The target is a DUF4291 domain-containing protein: LSAEYDDEGVWVYQAYNEGIADWAVEHGTLGGPLFNTTRMTWIKPSFAWMLYRCGYSAKHGQERVLKLKLPHSEVASLLEACACTHGGGGSKGRVQWDPARCLYSSEGKGKSTEPRKMLRERAIQIGLSRELSERFARSILAVVDVSALARRV

The starting design is a 92-residue minibinder: SEMERAVRRVNAVLEELAEAARREDLEGIRRALRKLKRVTRGYRDEVARSDEVLREVERAISKGNKEMAVIYALLLVLSHQHIWSELLKASQ

In silico complex, binder last:
Amino acid sequence: LSAEYDDEGVWVYQAYNEGIADWAVEHGTLGGPLFNTTRMTWIKPSFAWMLYRCGYSAKHGQERVLKLKLPHSEVASLLEACACTHGGGGSKGRVQWDPARCLYSSEGKGKSTEPRKMLRERAIQIGLSRELSERFARSILAVVDVSALARRV
Amino acid sequence: SEMERAVRRVNAVLEELAEAARREDLEGIRRALRKLKRVTRGYRDEVARSDEVLREVERAISKGNKEMAVIYALLLVLSHQHIWSELLKASQ
Repeated sequence: LSAEYDDEGVWVYQAYNEGIADWAVEHGTLGGPLFNTTRMTWIKPSFAWMLYRCGYSAKHGQERVLKLKLPHSEVASLLEACACTHGGGGSKGRVQWDPARCLYSSEGKGKSTEPRKMLRERAIQIGLSRELSERFARSILAVVDVSALARRV
Repeated sequence: SEMERAVRRVNAVLEELAEAARREDLEGIRRALRKLKRVTRGYRDEVARSDEVLREVERAISKGNKEMAVIYALLLVLSHQHIWSELLKASQ
């Protein structure tokens, strides 16, 4: 289980369509008229897992991949909400565990959408309901567009 | 049942671990980890998939990285909640 972090916070990944991603890059956060928090959002600390989930940028509406920095306290608060067994917090967030994936195909680079090899380690997804998703969006410290990198792997 | 009693013991320690994490209490986290190892001793194979997260808690504590120790401790709580929910379900 690897996560990227520094003194300011922890990085997570999410895929978005072009409009949402363009707005986010311009403003340094999530938001704007196309951004919708009414559906459950799944954020991912693993770049390789993010690419697996978005079909290596081939899935409709998931053509752009953003790297998003959250304060440590927000990550802790989100995880605490997932661990709560009552009071709505746990039902508003949850963690899913899946086999981690290799970043690169065994046959080298290309435009292949073939799932990469599974690893023994686990990757996680953090699922956020509406309320947590809105808080998540307001907490973003930095946005980095890694779509070009995602297309090269 | 024996599984139900084991789950109650583990859940009590998970609550202690989560509370220590909430208080950012590294010594409290360390104490809870020792208890968790003790109450899960008979289930080493079943809990082995949480070992990576446990190592990250210990590493963060050893580096004095309170923020990541809290984050990984909460992930460890969640990992065990998942494991023990599955074990209890399978025992019924």

The site combines a helical stretch of the target (H72, V75, A76, L79, E80, C82, A83) with strand residues (V10, V95, W97, R122, I124) and loop residues such as L1 and Y5. The binder covers it mainly with helix 4, using E67, M68, I71, L74, L75, L78, S79 and H82, while E52 reaches over from helix 3.

All structures and outcomes here are computed, and none has been tested experimentally. Each trial modifies the reference, meaning the best design so far, and its substitutions are kept only if they improve on it.

## Trial 1: Y72F/L74A

In this model, Y72F/L74A appears to leave the binder far worse at binding. Binder L74 rests against target A76 and L79, while Y72 grazes target L1, A3 and Y5. Neither replacement holds a steady contact, and the binder shifts. Losing leucine's hydrophobic packing is a plausible cause, though the missing tyrosine hydroxyl may contribute.

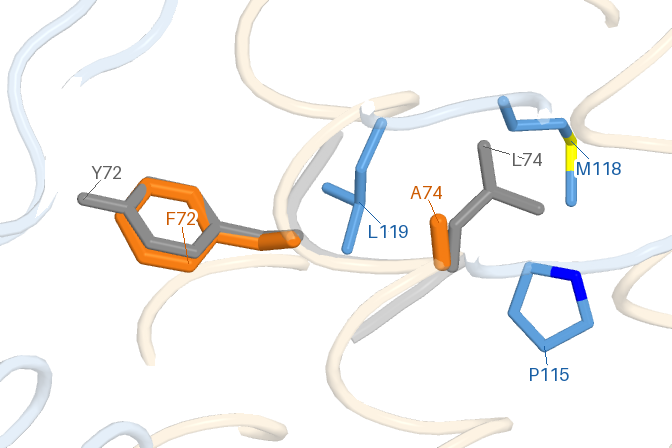
L74A and Y72F near target P115, M118 and L119, with the old binder laid onto the new pose; old side chains are gray, new ones orange and target residues blue. Throughout, dashed lines are the polar contacts of just the one model drawn; only those that persist from model to model count as bonds in the text.

## Trial 2: E56W/E67Q/M68F/S79M

Should E56W/E67Q/M68F/S79M be adopted, the target is expected to be held far more weakly. In the reference, E56 skims target L1, E67 meets target H72, M68 lies on target Y5 and V10, and S79 touches target W97. The variant cannot be placed reliably. Three substitutions add bulk, so crowding is possible.

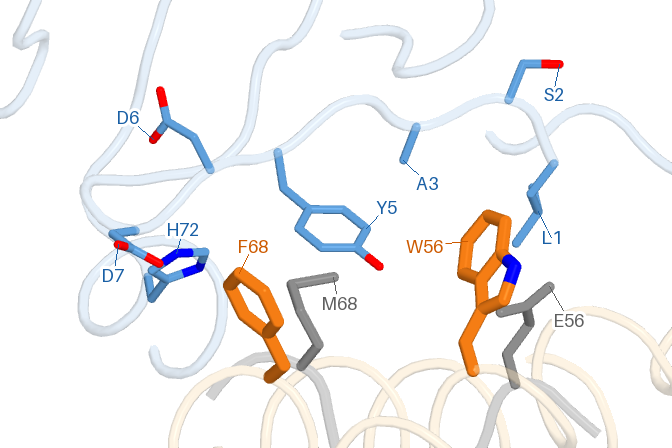
M68F and E56W, with target L1, Y5 and H72.

## Trial 3: E67I/L74S

Against the reference, E67I/L74S is predicted to give a much poorer binder. No dependable binding arrangement emerges. Serine is small and polar, probably a poor partner for target A76 and L79, and isoleucine removes the charge beside target H72.

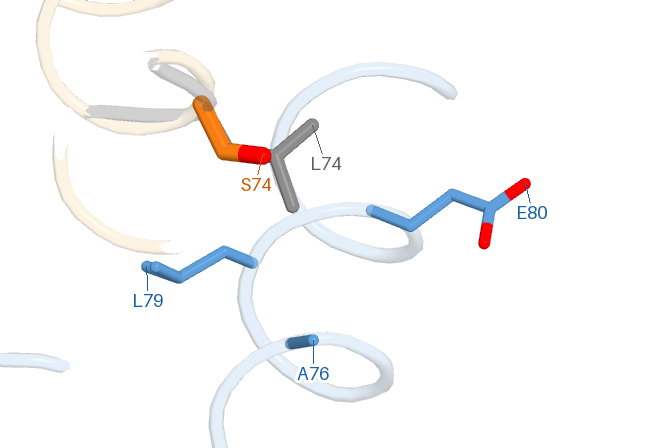
L74S, with target A76, L79 and E80.

## Trial 4: E52D/M68R

The binder bearing E52D/M68R is predicted to stick less well than the reference. Binder E52 hydrogen-bonds to the backbone of target L1, a residue that aspartate, one carbon shorter, hardly reaches. Arginine keeps methionine's contact with target Y5 but loses V10, suggesting that a charged side chain suits this nonpolar spot less well.

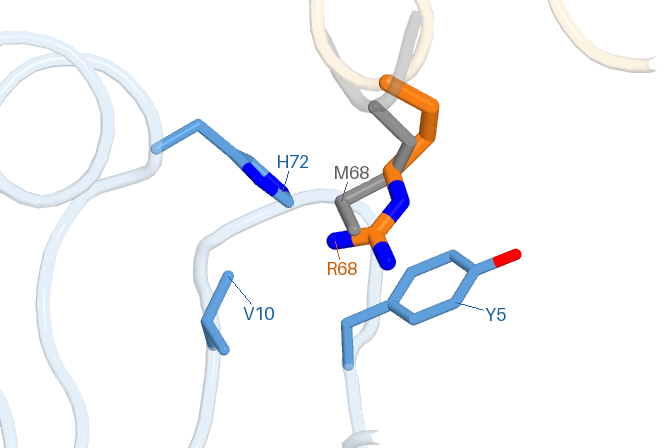
M68R, with target Y5, V10 and H72.

## Trial 5: E52L/I71P

Grafting E52L/I71P onto the reference greatly loosens its modelled grip. The binder's placement becomes uncertain. Leucine's side chain cannot hydrogen-bond to target L1, and proline, lacking a backbone NH, may distort helix 4 just where I71 meets target H72, V75 and A76.

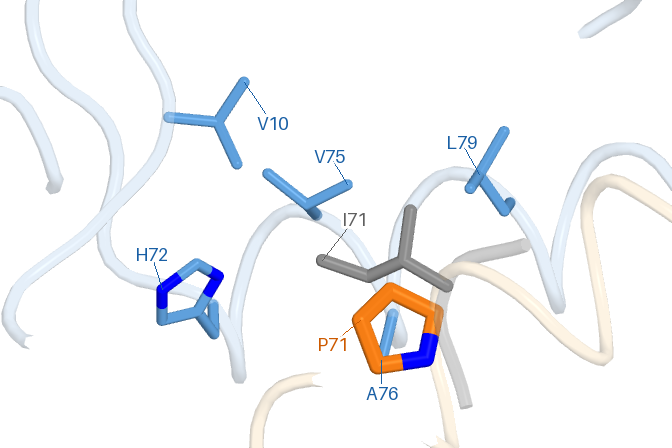
I71P, with target H72, V75 and A76.

## Trial 6: R49G/V53P/L74V/L75F

R49G/V53P/L74V/L75F appears to make binding far worse in the model. No convincing complex forms. Removing binder R49 should relieve repulsion from target R122, but glycine and proline both tend to destabilize helices, here helix 3. The other substitutions reshape the two leucines that together cover target A76, L79 and I124.

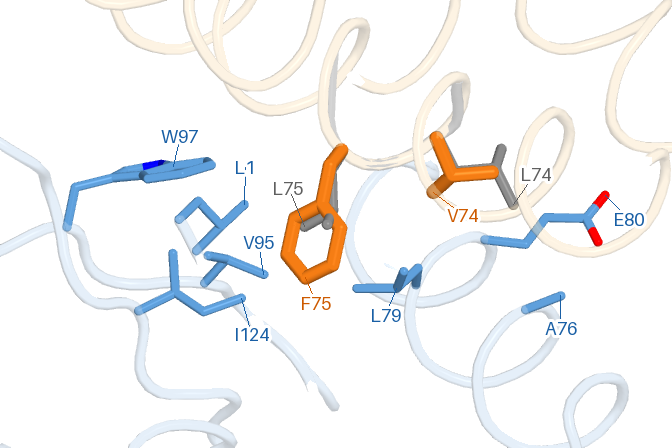
L75F and L74V laid onto the reference pose, with target A76, L79, W97 and I124.

## Trial 7: D45E/V47Q/M68A/L78F

With D45E/V47Q/M68A/L78F, a much weaker hold on the target is expected. Binder D45 and V47 have no lasting target contacts, and the variant's position is unresolved. Alanine probably falls short of target Y5 and V10, while phenylalanine may fit poorly where L78 nestles among target L79, C82, A83 and V95.

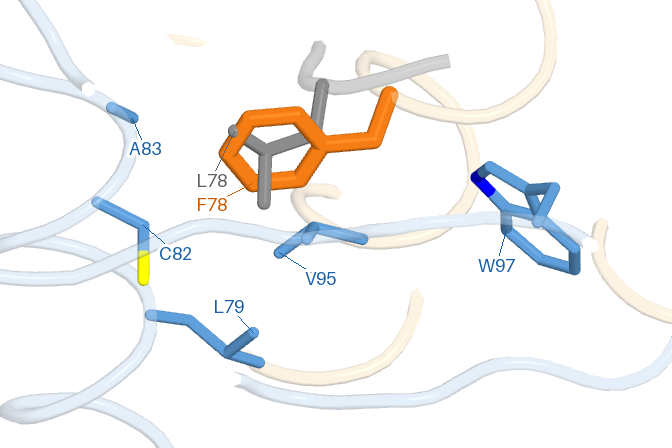
L78F, with target L79, C82, A83 and V95.

## Trial 8: R49N/E52Q/M68S/L74M

Compared with the reference, R49N/E52Q/M68S/L74M is predicted to make a far poorer binder. The model finds no reliable fit. The positive charge near target R122 is again removed, but any benefit may be outweighed by altered bonding to target L1, reduced coverage of Y5 and V10, or a more flexible side chain against target L79.

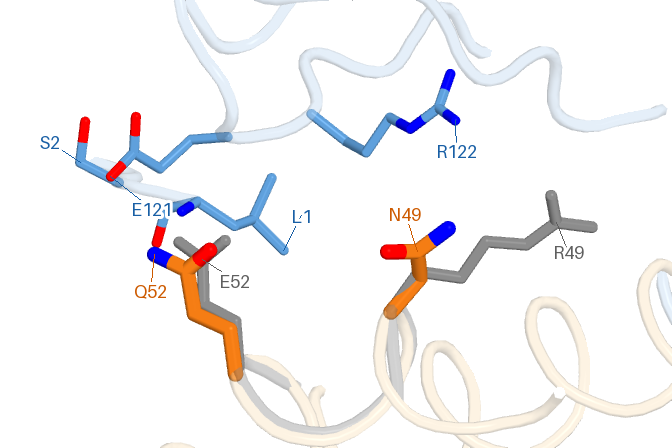
E52Q and R49N laid onto the reference pose, with target L1, E121 and R122.

## Trial 9: E52P/V53Q/N65H/L78Y

The binder carrying E52P/V53Q/N65H/L78Y is computed to stick far less well. Its placement is doubtful. In the reference, V53 and loop residue N65 only brush target L1 and Y5, respectively. Likelier causes are proline, which removes E52's hydrogen-bonding group, and tyrosine, which brings a large, polar-tipped ring to the nonpolar patch around target V95.

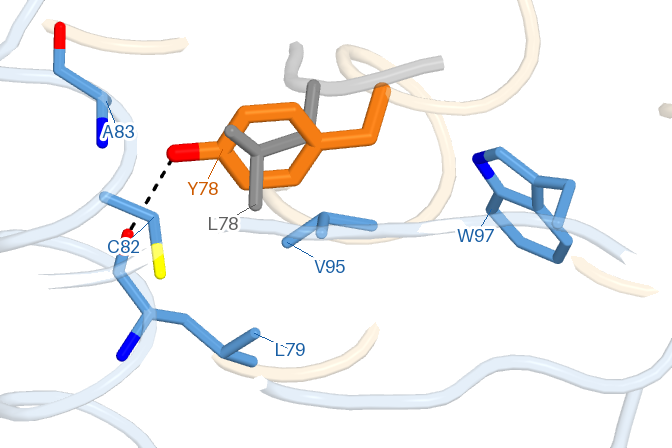
L78Y, with target L79, C82, A83 and V95.

## Trial 10: I71Y/Q81F

Introducing I71Y/Q81F sharply loosens the predicted grip. Binder I71 fits against target H72, V75 and A76, while Q81 lightly touches target A83. Two aromatic rings may keep the helices from lying close together, although the variant yields no trustworthy complex to confirm this.

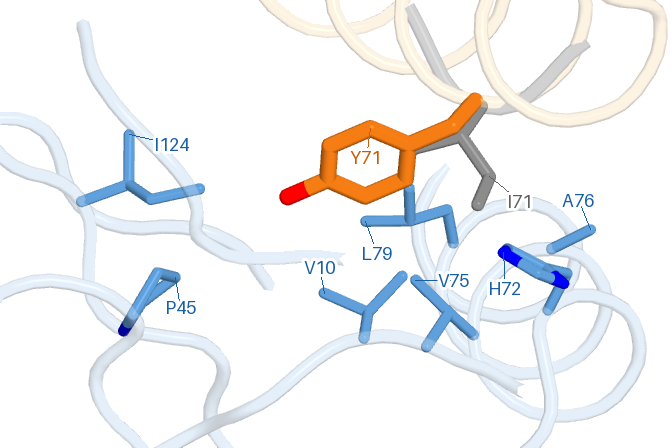
I71Y laid onto the reference pose, with target H72, V75 and A76.

## Trial 11: V7A/E67N/S79A/H82R

In this model, V7A/E67N/S79A/H82R appears to leave the binder better at binding, and all four substitutions enter the reference. Their contacts do not explain the gain: binder position 7 in helix 1 still has no steady partner, N67 still meets target H72, and A79 and R82 still meet target W97. Alanine favors helices and arginine can lie against an aromatic ring, so either might help, but neither is tested alone.

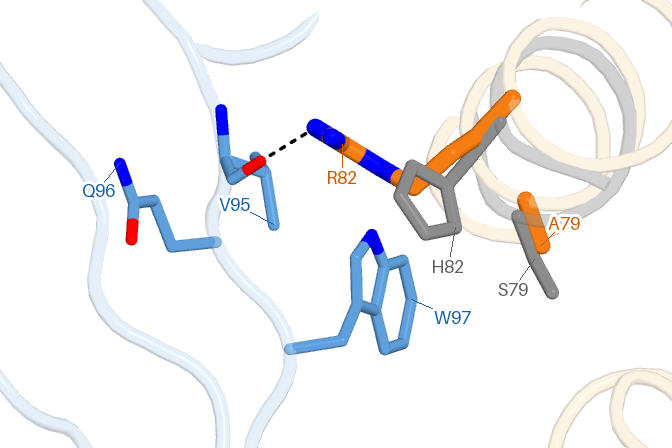
H82R and S79A, with target V95, Q96 and W97.

## Trial 12: E52Y/E56L/L78M/Q81L

Should E52Y/E56L/L78M/Q81L be adopted, the predicted hold will be far weaker. In the new reference, E52 hydrogen-bonds to the target backbone at L1 and R122, and Q81 does so at A83. The variant has no clear docking position. Disrupting these bonds may matter, as may replacing the well-packed binder L78; E56 has little contact to lose.

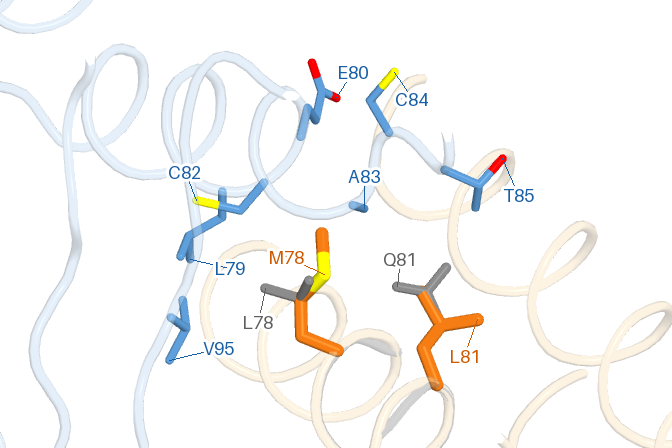
L78M and Q81L laid onto the reference pose, with target L79, C82, A83 and V95.

## Trial 13: N65I/N67H/I71Y/L78Q

Against the reference, N65I/N67H/I71Y/L78Q is predicted to give a poorer binder. It docks differently. Binder I65 reaches target A83, and H67 takes over L78's former patch, hydrogen-bonding to the backbone of target L79. Y71 lies among target L1, V75, L79, W97 and I124, while Q78 bonds to the backbone of target A3. These new contacts apparently fail to make up for the original packing.

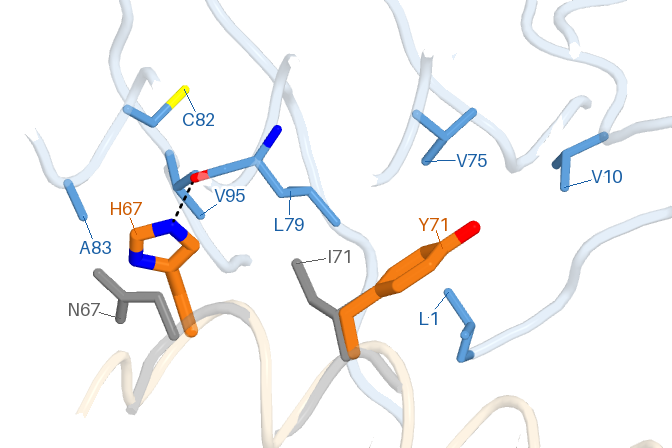
I71Y and N67H near target V75, L79, C82 and V95, with the old binder laid onto the new pose.

## Trial 14: I71M/Q81W

The binder bearing I71M/Q81W is expected to stick far less well than the reference. No binding mode is well supported. Methionine is hydrophobic but lacks isoleucine's branched shape against target V75 and A76, and bulky tryptophan is unlikely to reproduce glutamine's hydrogen bond to target A83.

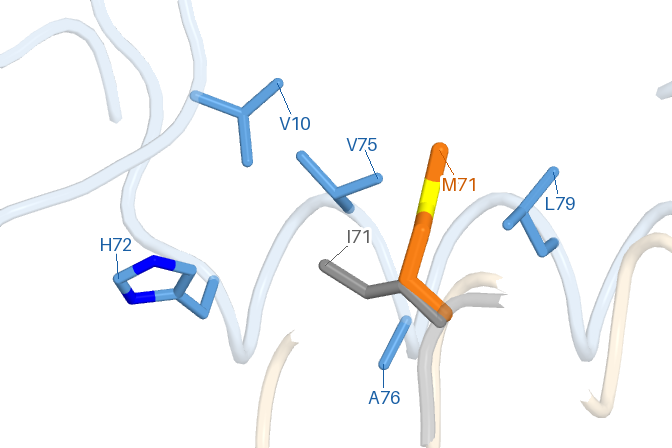
I71M laid onto the reference pose, with target H72, V75 and A76.

## Trial 15: E52N/I71T

Grafting E52N/I71T onto the reference greatly weakens its computed grip. Where the variant sits is unclear. Asparagine may be too short to bond to the target backbone at L1 and R122, and threonine keeps isoleucine's branching while offering less nonpolar surface to target V75 and A76.

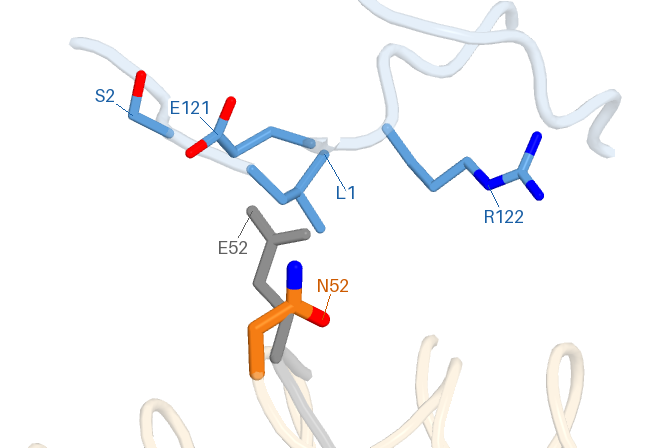
E52N laid onto the reference pose, with target L1, E121 and R122.

## Trial 16: A18K/S50A

In the model, A18K/S50A appears to improve binding, and both substitutions are carried forward. Neither original residue steadily contacts the target. Afterwards K18, in helix 1, just brushes target A83, and A50 still has no partner. The contacts offer little explanation, though alanine may stabilize helix 3.

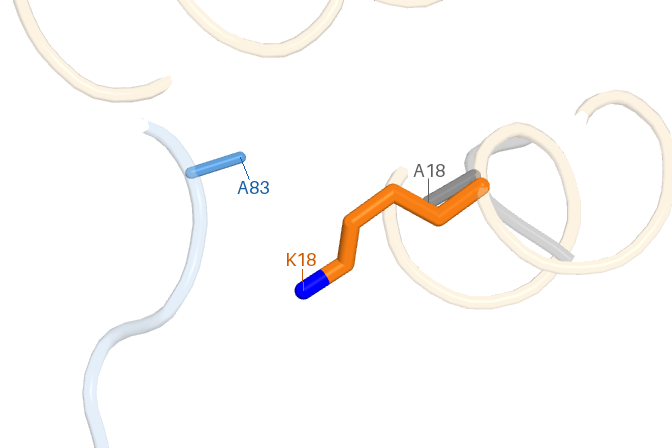
A18K, with target A83.

## Trial 17: K18R/L74A

If K18R/L74A is adopted, the target is expected to be held more weakly. Binder R18 gains a salt bridge with target E80. However, L74 covers target A76, L79 and E80, whereas alanine retains only L79. Together with trial 1, this suggests that the leucine's packing is worth more than the new charge pair.

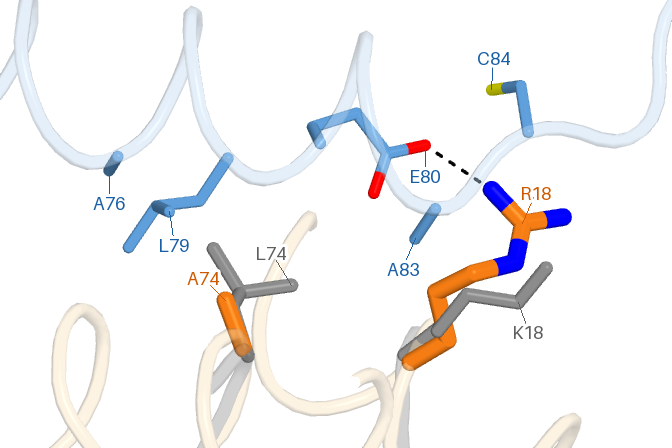
L74A and K18R, with target A76, L79, E80 and A83.

## What this target wants

The best design carries V7A/A18K/S50A/E67N/S79A/H82R, from trials 11 and 16, and is predicted to bind far better than the start, with a confidently modelled interface: SEMERAARRVNAVLEELKEAARREDLEGIRRALRKLKRVTRGYRDEVARADEVLREVERAISKGNKNMAVIYALLLVLAHQRIWSELLKASQ

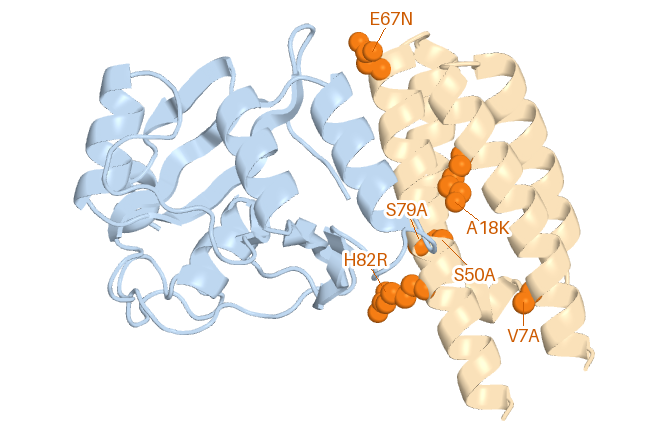
The final complex, with the target pale blue, the binder pale orange and side chains that differ from the start as orange spheres.

The predictions favor a hydrophobic face on binder helix 4: M68 against target Y5 and V10, I71 against target H72, V75 and A76, and L74, L75 and L78 around target L79. Shape seems to matter as well as hydrophobicity, since variants with other nonpolar residues here also fare worse.

Around this core, they favor polar side chains long enough to reach the target backbone, E52 at L1 and Q81 at A83. The best design also sets a small A79, a long, cationic R82 and a nonpolar V53 against target W97, with a neutral N67 beside target H72.

The predictions argue against prolines in the contacting helices, against aromatic, polar or shortened replacements in the core, and against trading core packing for a peripheral salt bridge. Because every trial combines substitutions, each single-position preference remains an inference.